# A nanobody against a Bacteriovoracales PF13031 protein

The starting design is a 119-residue nanobody that sits on a largely loop-built surface of its target, a PF13031 family protein from Bacteriovoracales. The structures and outcomes here are all predictions from models, and none has been checked by experiment.

Target: MTFRQITNVQKDINDNIIGVCNSGNYWSPRRATEVISDIKSGNYDYFVNVNGKKVDVLVKSNGGSEYLTTAPDNYSSNNLDNLPPC

Starting nanobody: EVQLVESGGGLVQPGGSLRLSCAASGRTSSLAEMGWFRQAPGQEREFVALILLRKGSTDYSDSAKGRFTISRDNAKNTVYLQMNSLKPEDTGVYFCAAQREGEDKPDYWGQGTQVTVSS

Predicted structure:
């Protein structure tokens, strides 16, 4: 399984995550829709680093809309929203 | 260890086609993906195309979509990049790269093959 660390996010004017990045990696930047497709197909796993711990990025669905979020850990914060901008 | 050897580069007119080959040898069973990168003089190396060796899934840079096709042979030791509708901005050294299972970046690189698109 191939893993990709997300270190930064891109947000639109409404603060929706529309892209992710990790400067210096060949795949970066990548559109959020492509990341969703990568996860759903099983081609790549994505994670963020929170205080030295890998936290998986998941695809969730709300009313037919899909979005990226981190799995809840001991702290339930959305780790993606707290990443710096690309 | 893995060795990658590119071939198929050359001089071609705009609108032309080239087919690059990358032959992998050595401990190739540990590879998860192979791909192509390119570098023009004074520029950083940029991603062109990749193929996941287990599933055969492919991905392309925006500049390559619709013009380039990555594929591999039955033996799975050689990958190809078919480049159509070539433009002067496609000029550069094309590198084959491979990434082992469990790695997050390519860890094997070929020497590169020169592609020049000029009238």
């Amino acid at each position: 399984m191939t893993f990709r660390q997300i270190t930064n996010v891109q947000k639109d004017i409404n603060d929706n995550i529309i892209g992710v990045c990790n400067s210096g990696n060949y795949w970066s930047p990548r559109r959020a829709t492509e990341v969703i497709s990568d996860i759903k197909s099983g081609n790549y796993d994505y994670f963020v680093n929170v205080n030295g711990k890998k936290v998986d990025v998941l695809v969730k669905s709300n009313g037919g809309s899909e979005y990226l979020t981190t799995a809840p850990d001991n702290y339930s914060s959305n780790n993606l929203d707290n990443l710096p901008p690309c | 260890e893995v060795q990658l050897v590119e071939s198929g580069g050359g001089l071609v007119q705009p609108g032309g086609s080239l087919r690059l080959s990358c032959a992998a040898s050595g401990r190739t069973s540990s590879l998860a993906e192979m791909g192509w990168f390119r570098q023009a003089p004074g520029q950083e190396r940029e991603f062109v195309a990749l193929i996941l060796l287990r599933k055969g899934s492919t991905d392309y840079s925006d500049s390559a979509k619709g013009r380039f096709t990555i594929s591999r042979d039955n033996a799975k030791n050689t990958v190809y990049l078919q480049m159509n509708s070539l433009k002067p901005e496609d000029t550069g050294v094309y590198f084959c790269a491979a990434q082992r299972e469990g790695e997050d970046k390519p860890d094997y690189w070929g020497q590169g093959t020169q592609v020049t698109v000029s009238s």

Numbering runs sequentially along each chain, not by an antibody scheme. The target's Y26 rests against the binder's framework residues F37 and F47, with L50 of CDR2 and P106 of CDR3 alongside. E33 in CDR1 hydrogen-bonds to target Y26 and Y44.

In CDR2, L52 lies against target N43 and Y44, K55 hydrogen-bonds to the backbone of target S41, and D59 forms a salt bridge with target R30. In CDR3, E101 hydrogen-bonds to the backbone of target M1, and K105 leans on target N25.

Each step changes the parent, meaning the best design so far, and is judged against it. All changes are in the binder.

## Step 1: K105N/P106F

K105N/P106F is a poorer predicted binder than the parent. The original residues contact target N25 and Y26, and the variant cannot be placed with confidence. Shortening the lysine while removing proline's backbone constraint may unsettle CDR3, but the two effects cannot be separated.

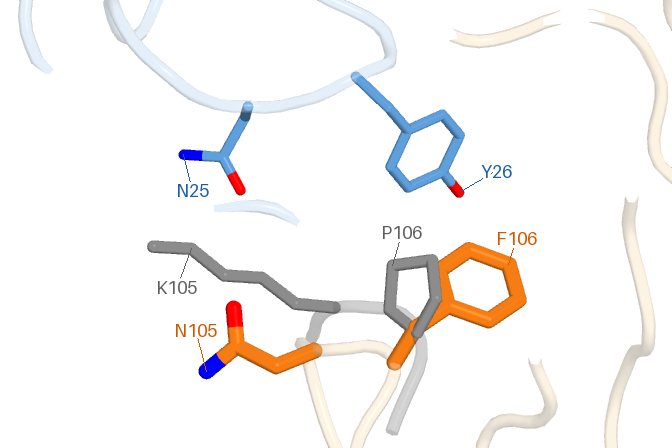
K105N and P106F near target N25 and Y26, with old side chains gray, new ones orange and target residues blue. These views use one predicted model apiece and draw its polar contacts as dashes; the discussion ignores those that don't recur across predictions.

## Step 2: A32L/L52T

With A32L/L52T, predicted affinity is much lower. A32 in CDR1 only grazes target T2, whereas L52 covers target N43 and Y44. No reliable pose emerges. Threonine probably offers too little nonpolar surface, though the bulkier L32 could also be responsible.

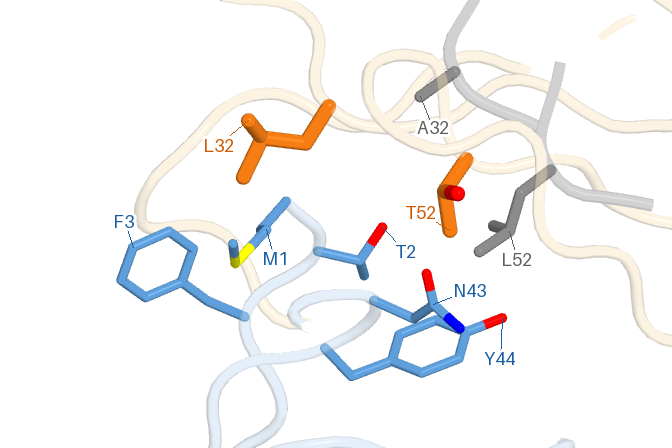
A32L and L52T with target M1, T2, F3, N43 and Y44.

## Step 3: L52I/R54M/E101Y

L52I/R54M/E101Y lowers predicted affinity. The changes rebranch the side chain against target N43 and Y44, remove a CDR2 charge that brushes target M1, and replace M1's hydrogen-bond partner. The variant's placement is uncertain, so no single loss can be identified.

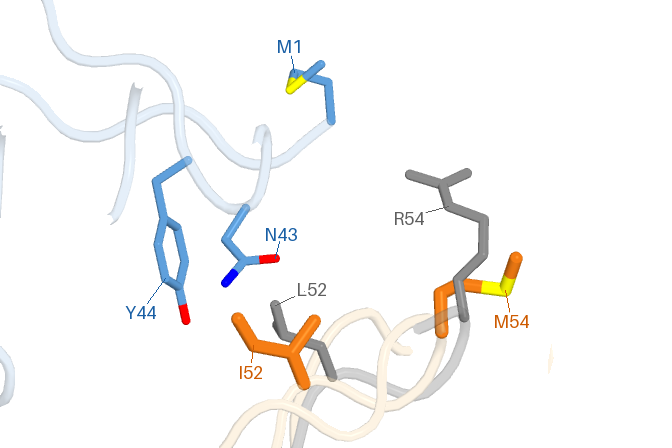
L52I and R54M with target M1, N43 and Y44.

## Step 4: E33A/E101Q/P106V

E33A/E101Q/P106V gives a poorer predicted binder, with no dependable pose. Alanine cannot make E33's hydrogen bonds to target Y26 and Y44, which is a plausible cause. The contacts of E101 with target M1 and P106 with target Y26 are also at stake.

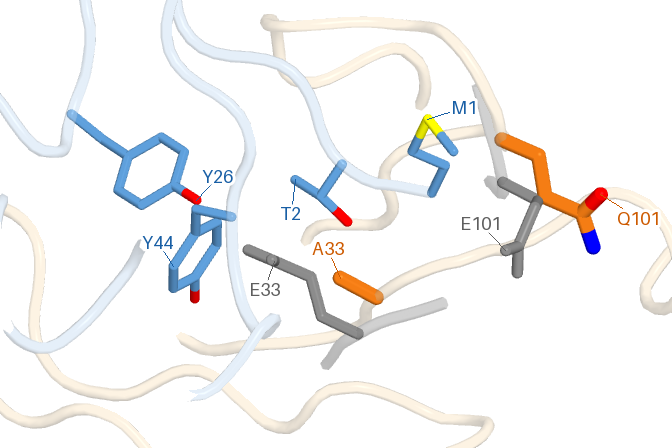
E33A and E101Q with target M1, T2, Y26 and Y44.

## Step 5: L52S/D59K

Predicted affinity falls sharply with L52S/D59K, and the binding mode becomes unclear. Serine lacks leucine's reach toward target N43 and Y44, while lysine puts a positive charge where aspartate paired with target R30. Lost packing and repulsion could both contribute.

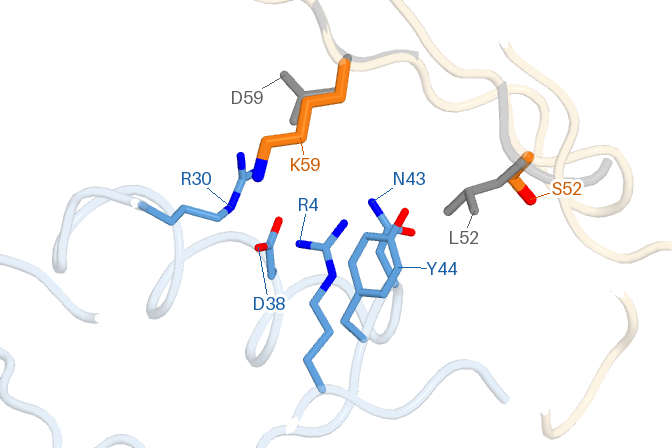
L52S and D59K, laid onto the parent's pose, with target R4, R30, D38, N43 and Y44.

## Step 6: G102I

G102I alone makes a poorer predicted binder. The CDR3 glycine just skims target M1, and the variant has no trustworthy pose. A branched side chain may lack room here, or the loop may need glycine's backbone freedom.

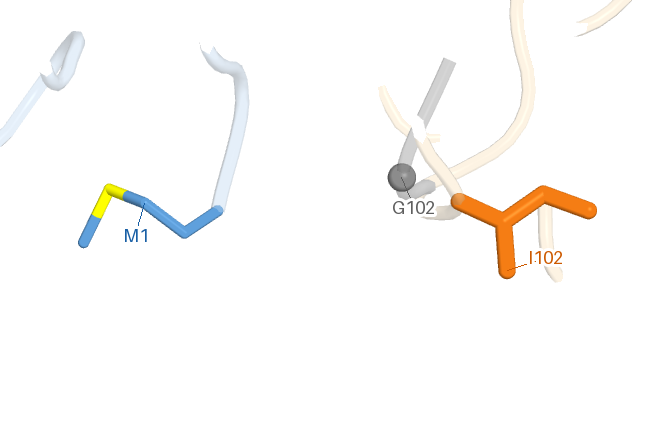
G102I, laid onto the parent's pose, beside target M1.

## Step 7: K55H/E101I/K105Q

For K55H/E101I/K105Q, predicted affinity is lower. The parent's residues hydrogen-bond to the backbones of target S41 and M1 and rest on target N25, respectively. Isoleucine has no polar side-chain group to offer M1, but without a settled pose that explanation is tentative.

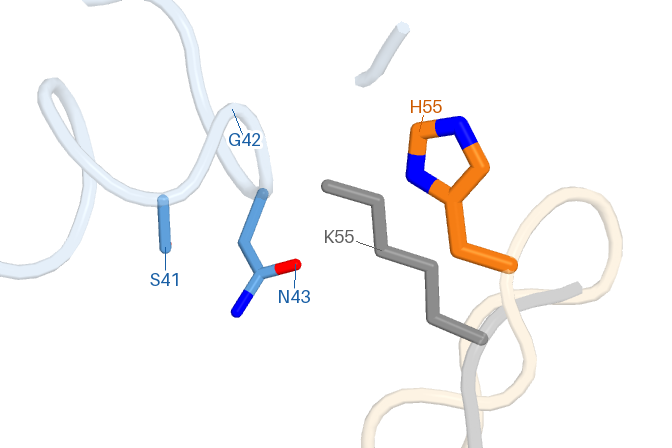
K55H beside target S41, G42 and N43.

## Step 8: L52H/E103G

L52H/E103G is also a poorer predicted binder, and its position on the target is unresolved. Histidine puts a polar ring where leucine met target N43 and Y44. E103 has only a glancing contact with target T2, but glycine there could loosen CDR3.

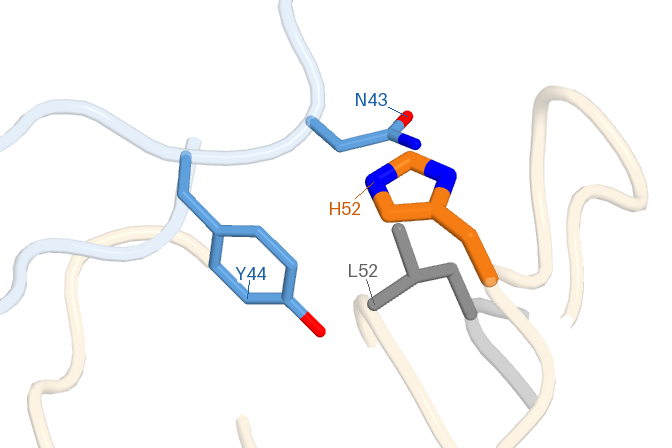
L52H beside target N43 and Y44.

## Step 9: S57Y/Q99L/R100D

S57Y/Q99L/R100D is a better predicted binder and becomes the parent. In CDR2, S57 scarcely reaches target N43, whereas Y57 packs against both N43 and Y44. Binder K55 also gains a hydrogen bond to the backbone of target G42.

In CDR3, L99 brushes target T2 and Y26 just as glutamine does, and position 100 has no persistent contact either way. The broad tyrosine ring is the most visible explanation, although it is not tested alone.

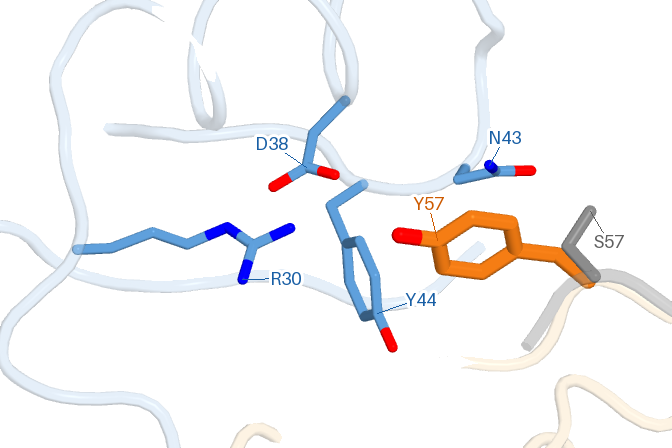
S57Y with target R30, D38, N43 and Y44.

## Step 10: L50V/D59E

L50V/D59E raises predicted affinity, and both changes are carried forward. V50 keeps the contact with target Y26. Glutamate, one methylene longer than aspartate, retains the salt bridge to target R30 and adds one to target R4. It also lies near the like-charged target D38. The extra pairing probably outweighs that repulsion, though valine may share the credit.

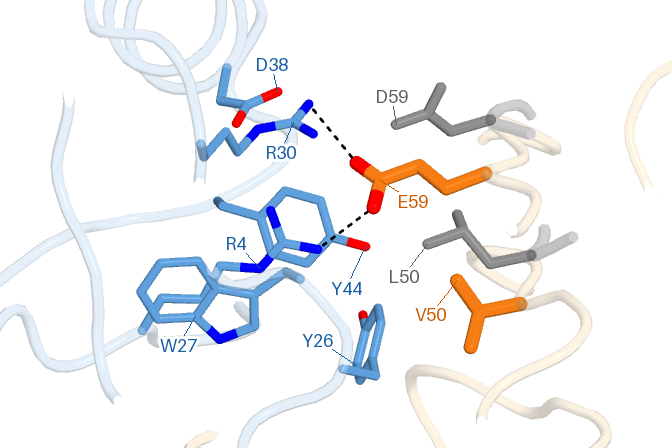
L50V and D59E with target R4, Y26, W27, R30, D38 and Y44.

## Step 11: P106F

P106F on its own gives a better predicted binder and is kept. In this parent the proline no longer holds a steady contact with the target. Phenylalanine packs against target Y26, and binder E33 gains packing on target Y44.

The larger aromatic surface seems to complete the enclosure of Y26. The same change appears in the poorer variant of step 1, but with K105N and a different parent, so context evidently matters.

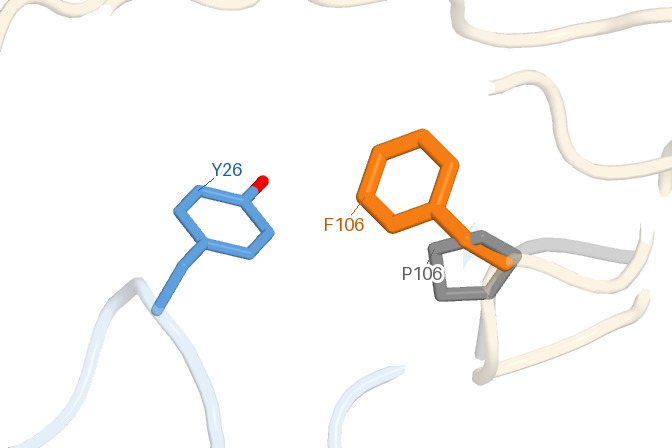
P106F beside target Y26.

## Step 12: K55S

K55S leaves predicted affinity about the same, so the parent stays. Lysine hydrogen-bonds to the backbone of target S41 and lies along target N43, while serine hydrogen-bonds to N43 instead. One polar contact apparently substitutes for the other.

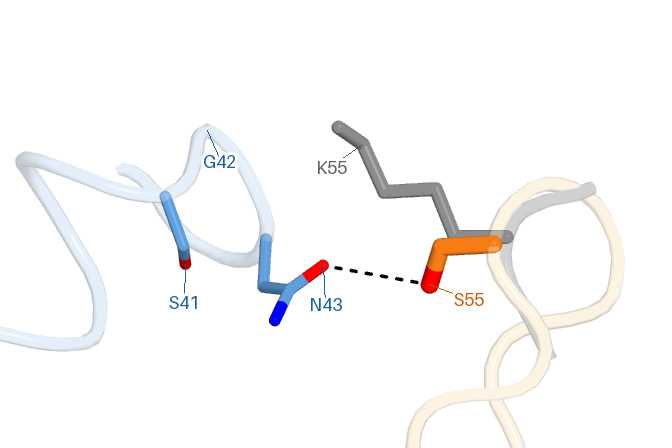
K55S beside target S41, G42 and N43.

## Step 13: V50I/E59R/F106S

V50I/E59R/F106S is a far poorer predicted binder, with no convincing pose. Arginine replaces the acid that pairs with target R4 and R30, serine removes a ring from target Y26, and isoleucine adds bulk beside that tyrosine. As in step 5, a positive charge at 59 accompanies a large loss, which suggests repulsion without isolating it.

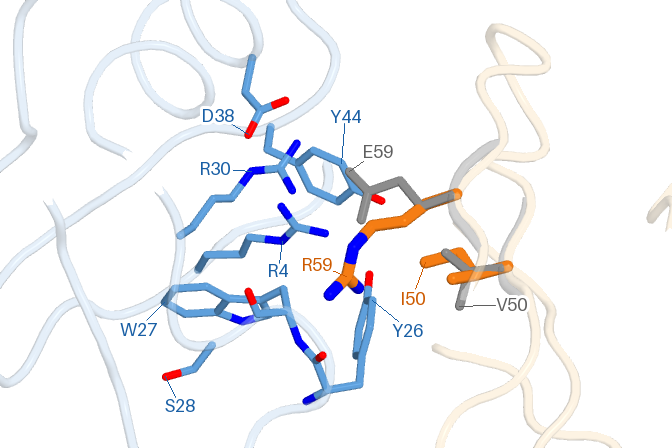
V50I and E59R, laid onto the parent's pose, with target R4, Y26, W27, S28, R30, D38 and Y44.

## Step 14: R54K/K55S/K105N

Predicted affinity is essentially unchanged by R54K/K55S/K105N, and the parent is retained. S55 again hydrogen-bonds to target N43. Position 54 has no lasting contact with either side chain, and position 105 goes from none to a light touch on target N25. Both appear peripheral in this parent.

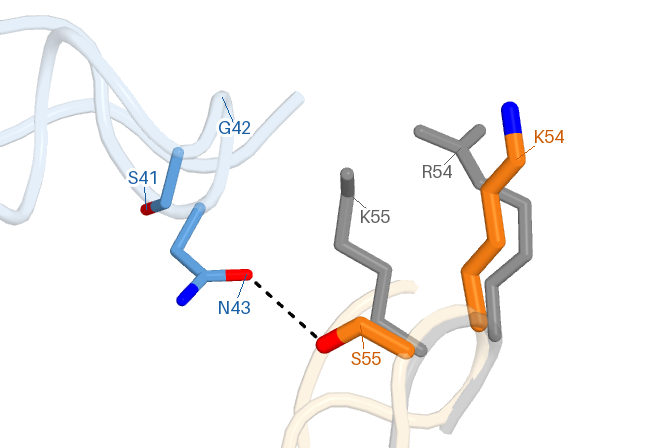
R54K and K55S with target S41, G42 and N43.

## Step 15: S29F/K55S

S29F/K55S is a comparable predicted binder and is not carried forward. S55 makes the same switch to target N43. Neither residue at 29, in CDR1, engages the target consistently, so the added ring seems to have nothing to pack against.

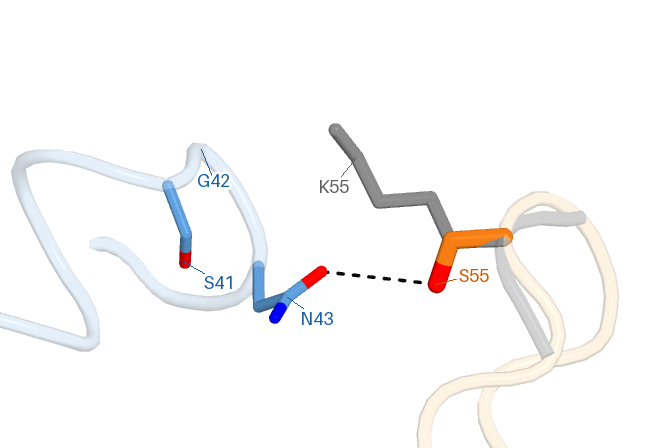
K55S with target S41, G42 and N43.

## Step 16: E33S

E33S lowers predicted affinity. Glutamate hydrogen-bonds to target Y26 and Y44 and packs on Y44, while serine merely grazes target T2. Binder E59 picks up a hydrogen bond and packing with Y44, apparently without making up the loss. This single change suggests that position 33 needs the reach and acceptor oxygens of glutamate.

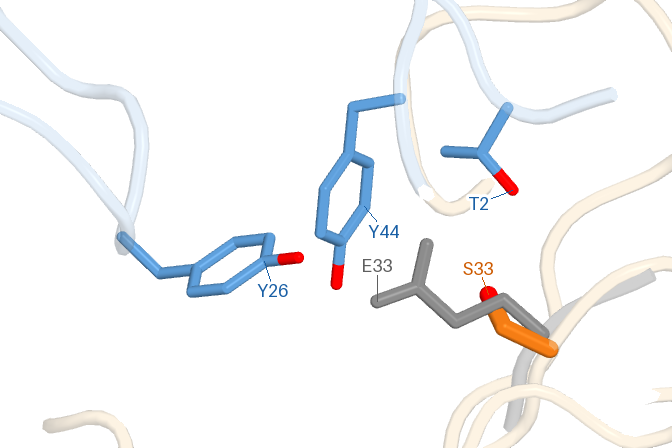
E33S with target T2, Y26 and Y44.

## Step 17: S29F/E103I

S29F/E103I makes a poorer predicted binder. Position 29 again has no steady contact. In this parent, E103 shares a backbone-to-backbone hydrogen bond with target F3, which dwindles to a faint contact with isoleucine.

Since S29F is tolerated in step 15, E103I is the likelier cause. The lost bond belongs to the main chain, so the new side chain presumably acts by shifting the loop.

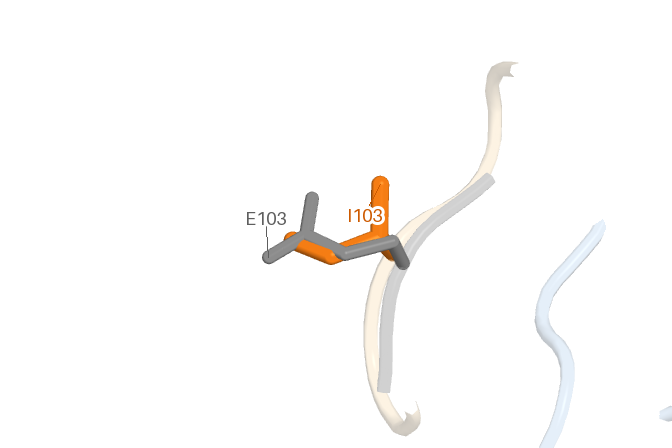
E103I, with no target residue close enough to be drawn.

## Step 18: D107E

D107E makes no appreciable difference to predicted affinity, and the parent stands. Neither acid at this CDR3 position keeps contact with the target, so the extra length has no evident partner.

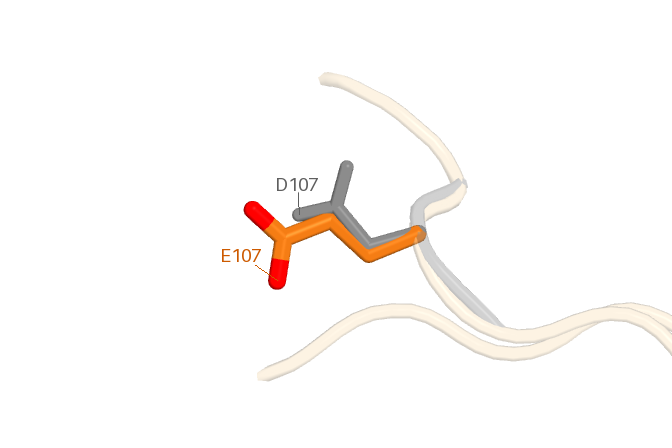
D107E, with no target residue near enough to show.

## The final design: L50V/S57Y/D59E/Q99L/R100D/P106F

The best design comes from step 11 and is a far better predicted binder than the start.

Final nanobody: EVQLVESGGGLVQPGGSLRLSCAASGRTSSLAEMGWFRQAPGQEREFVAVILLRKGYTEYSDSAKGRFTISRDNAKNTVYLQMNSLKPEDTGVYFCAALDEGEDKFDYWGQGTQVTVSS

Its interface is confidently modelled. Y57 hydrogen-bonds to target R30 as well as packing on target N43 and Y44. CDR3 runs along the target's N-terminus: L99 packs on T2, D104 packs on F3, E101 hydrogen-bonds to the M1 backbone, and G102 and E103 make backbone-to-backbone hydrogen bonds with M1 and F3, respectively.

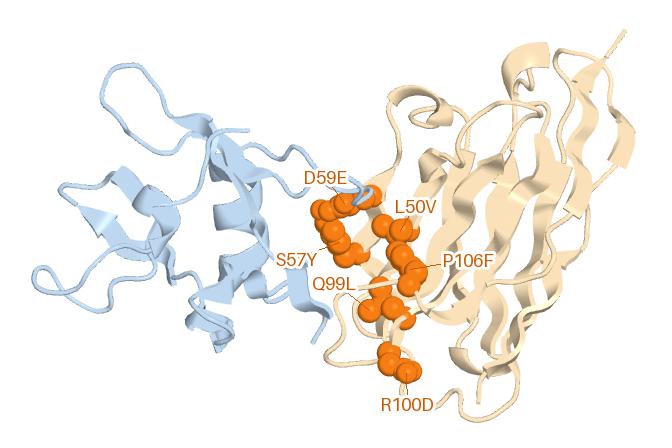
The final complex, with the target pale blue, the binder pale orange and side chains that differ from the start as orange spheres.

## What this target wants

The predictions favor a nonpolar, largely aromatic enclosure for target Y26, formed by binder F37, F47, V50 and F106, with E33 hydrogen-bonding to both target Y26 and Y44. Against target N43 and Y44 they favor L52 and a broad ring such as Y57. Position 59 suits an acid long enough to reach target R4 and R30, and CDR3 should keep the shape that pairs its backbone with the target's N-terminus.

They argue against shortening E33 or putting a branched side chain at G102. Replacing L52, E101 or E103, or making position 59 positive, also looks unfavorable, though those changes are only seen in combination with others. Position 55 accepts lysine or serine, and in the final design the changes tried at 29, 54, 105 and 107 show no predicted benefit.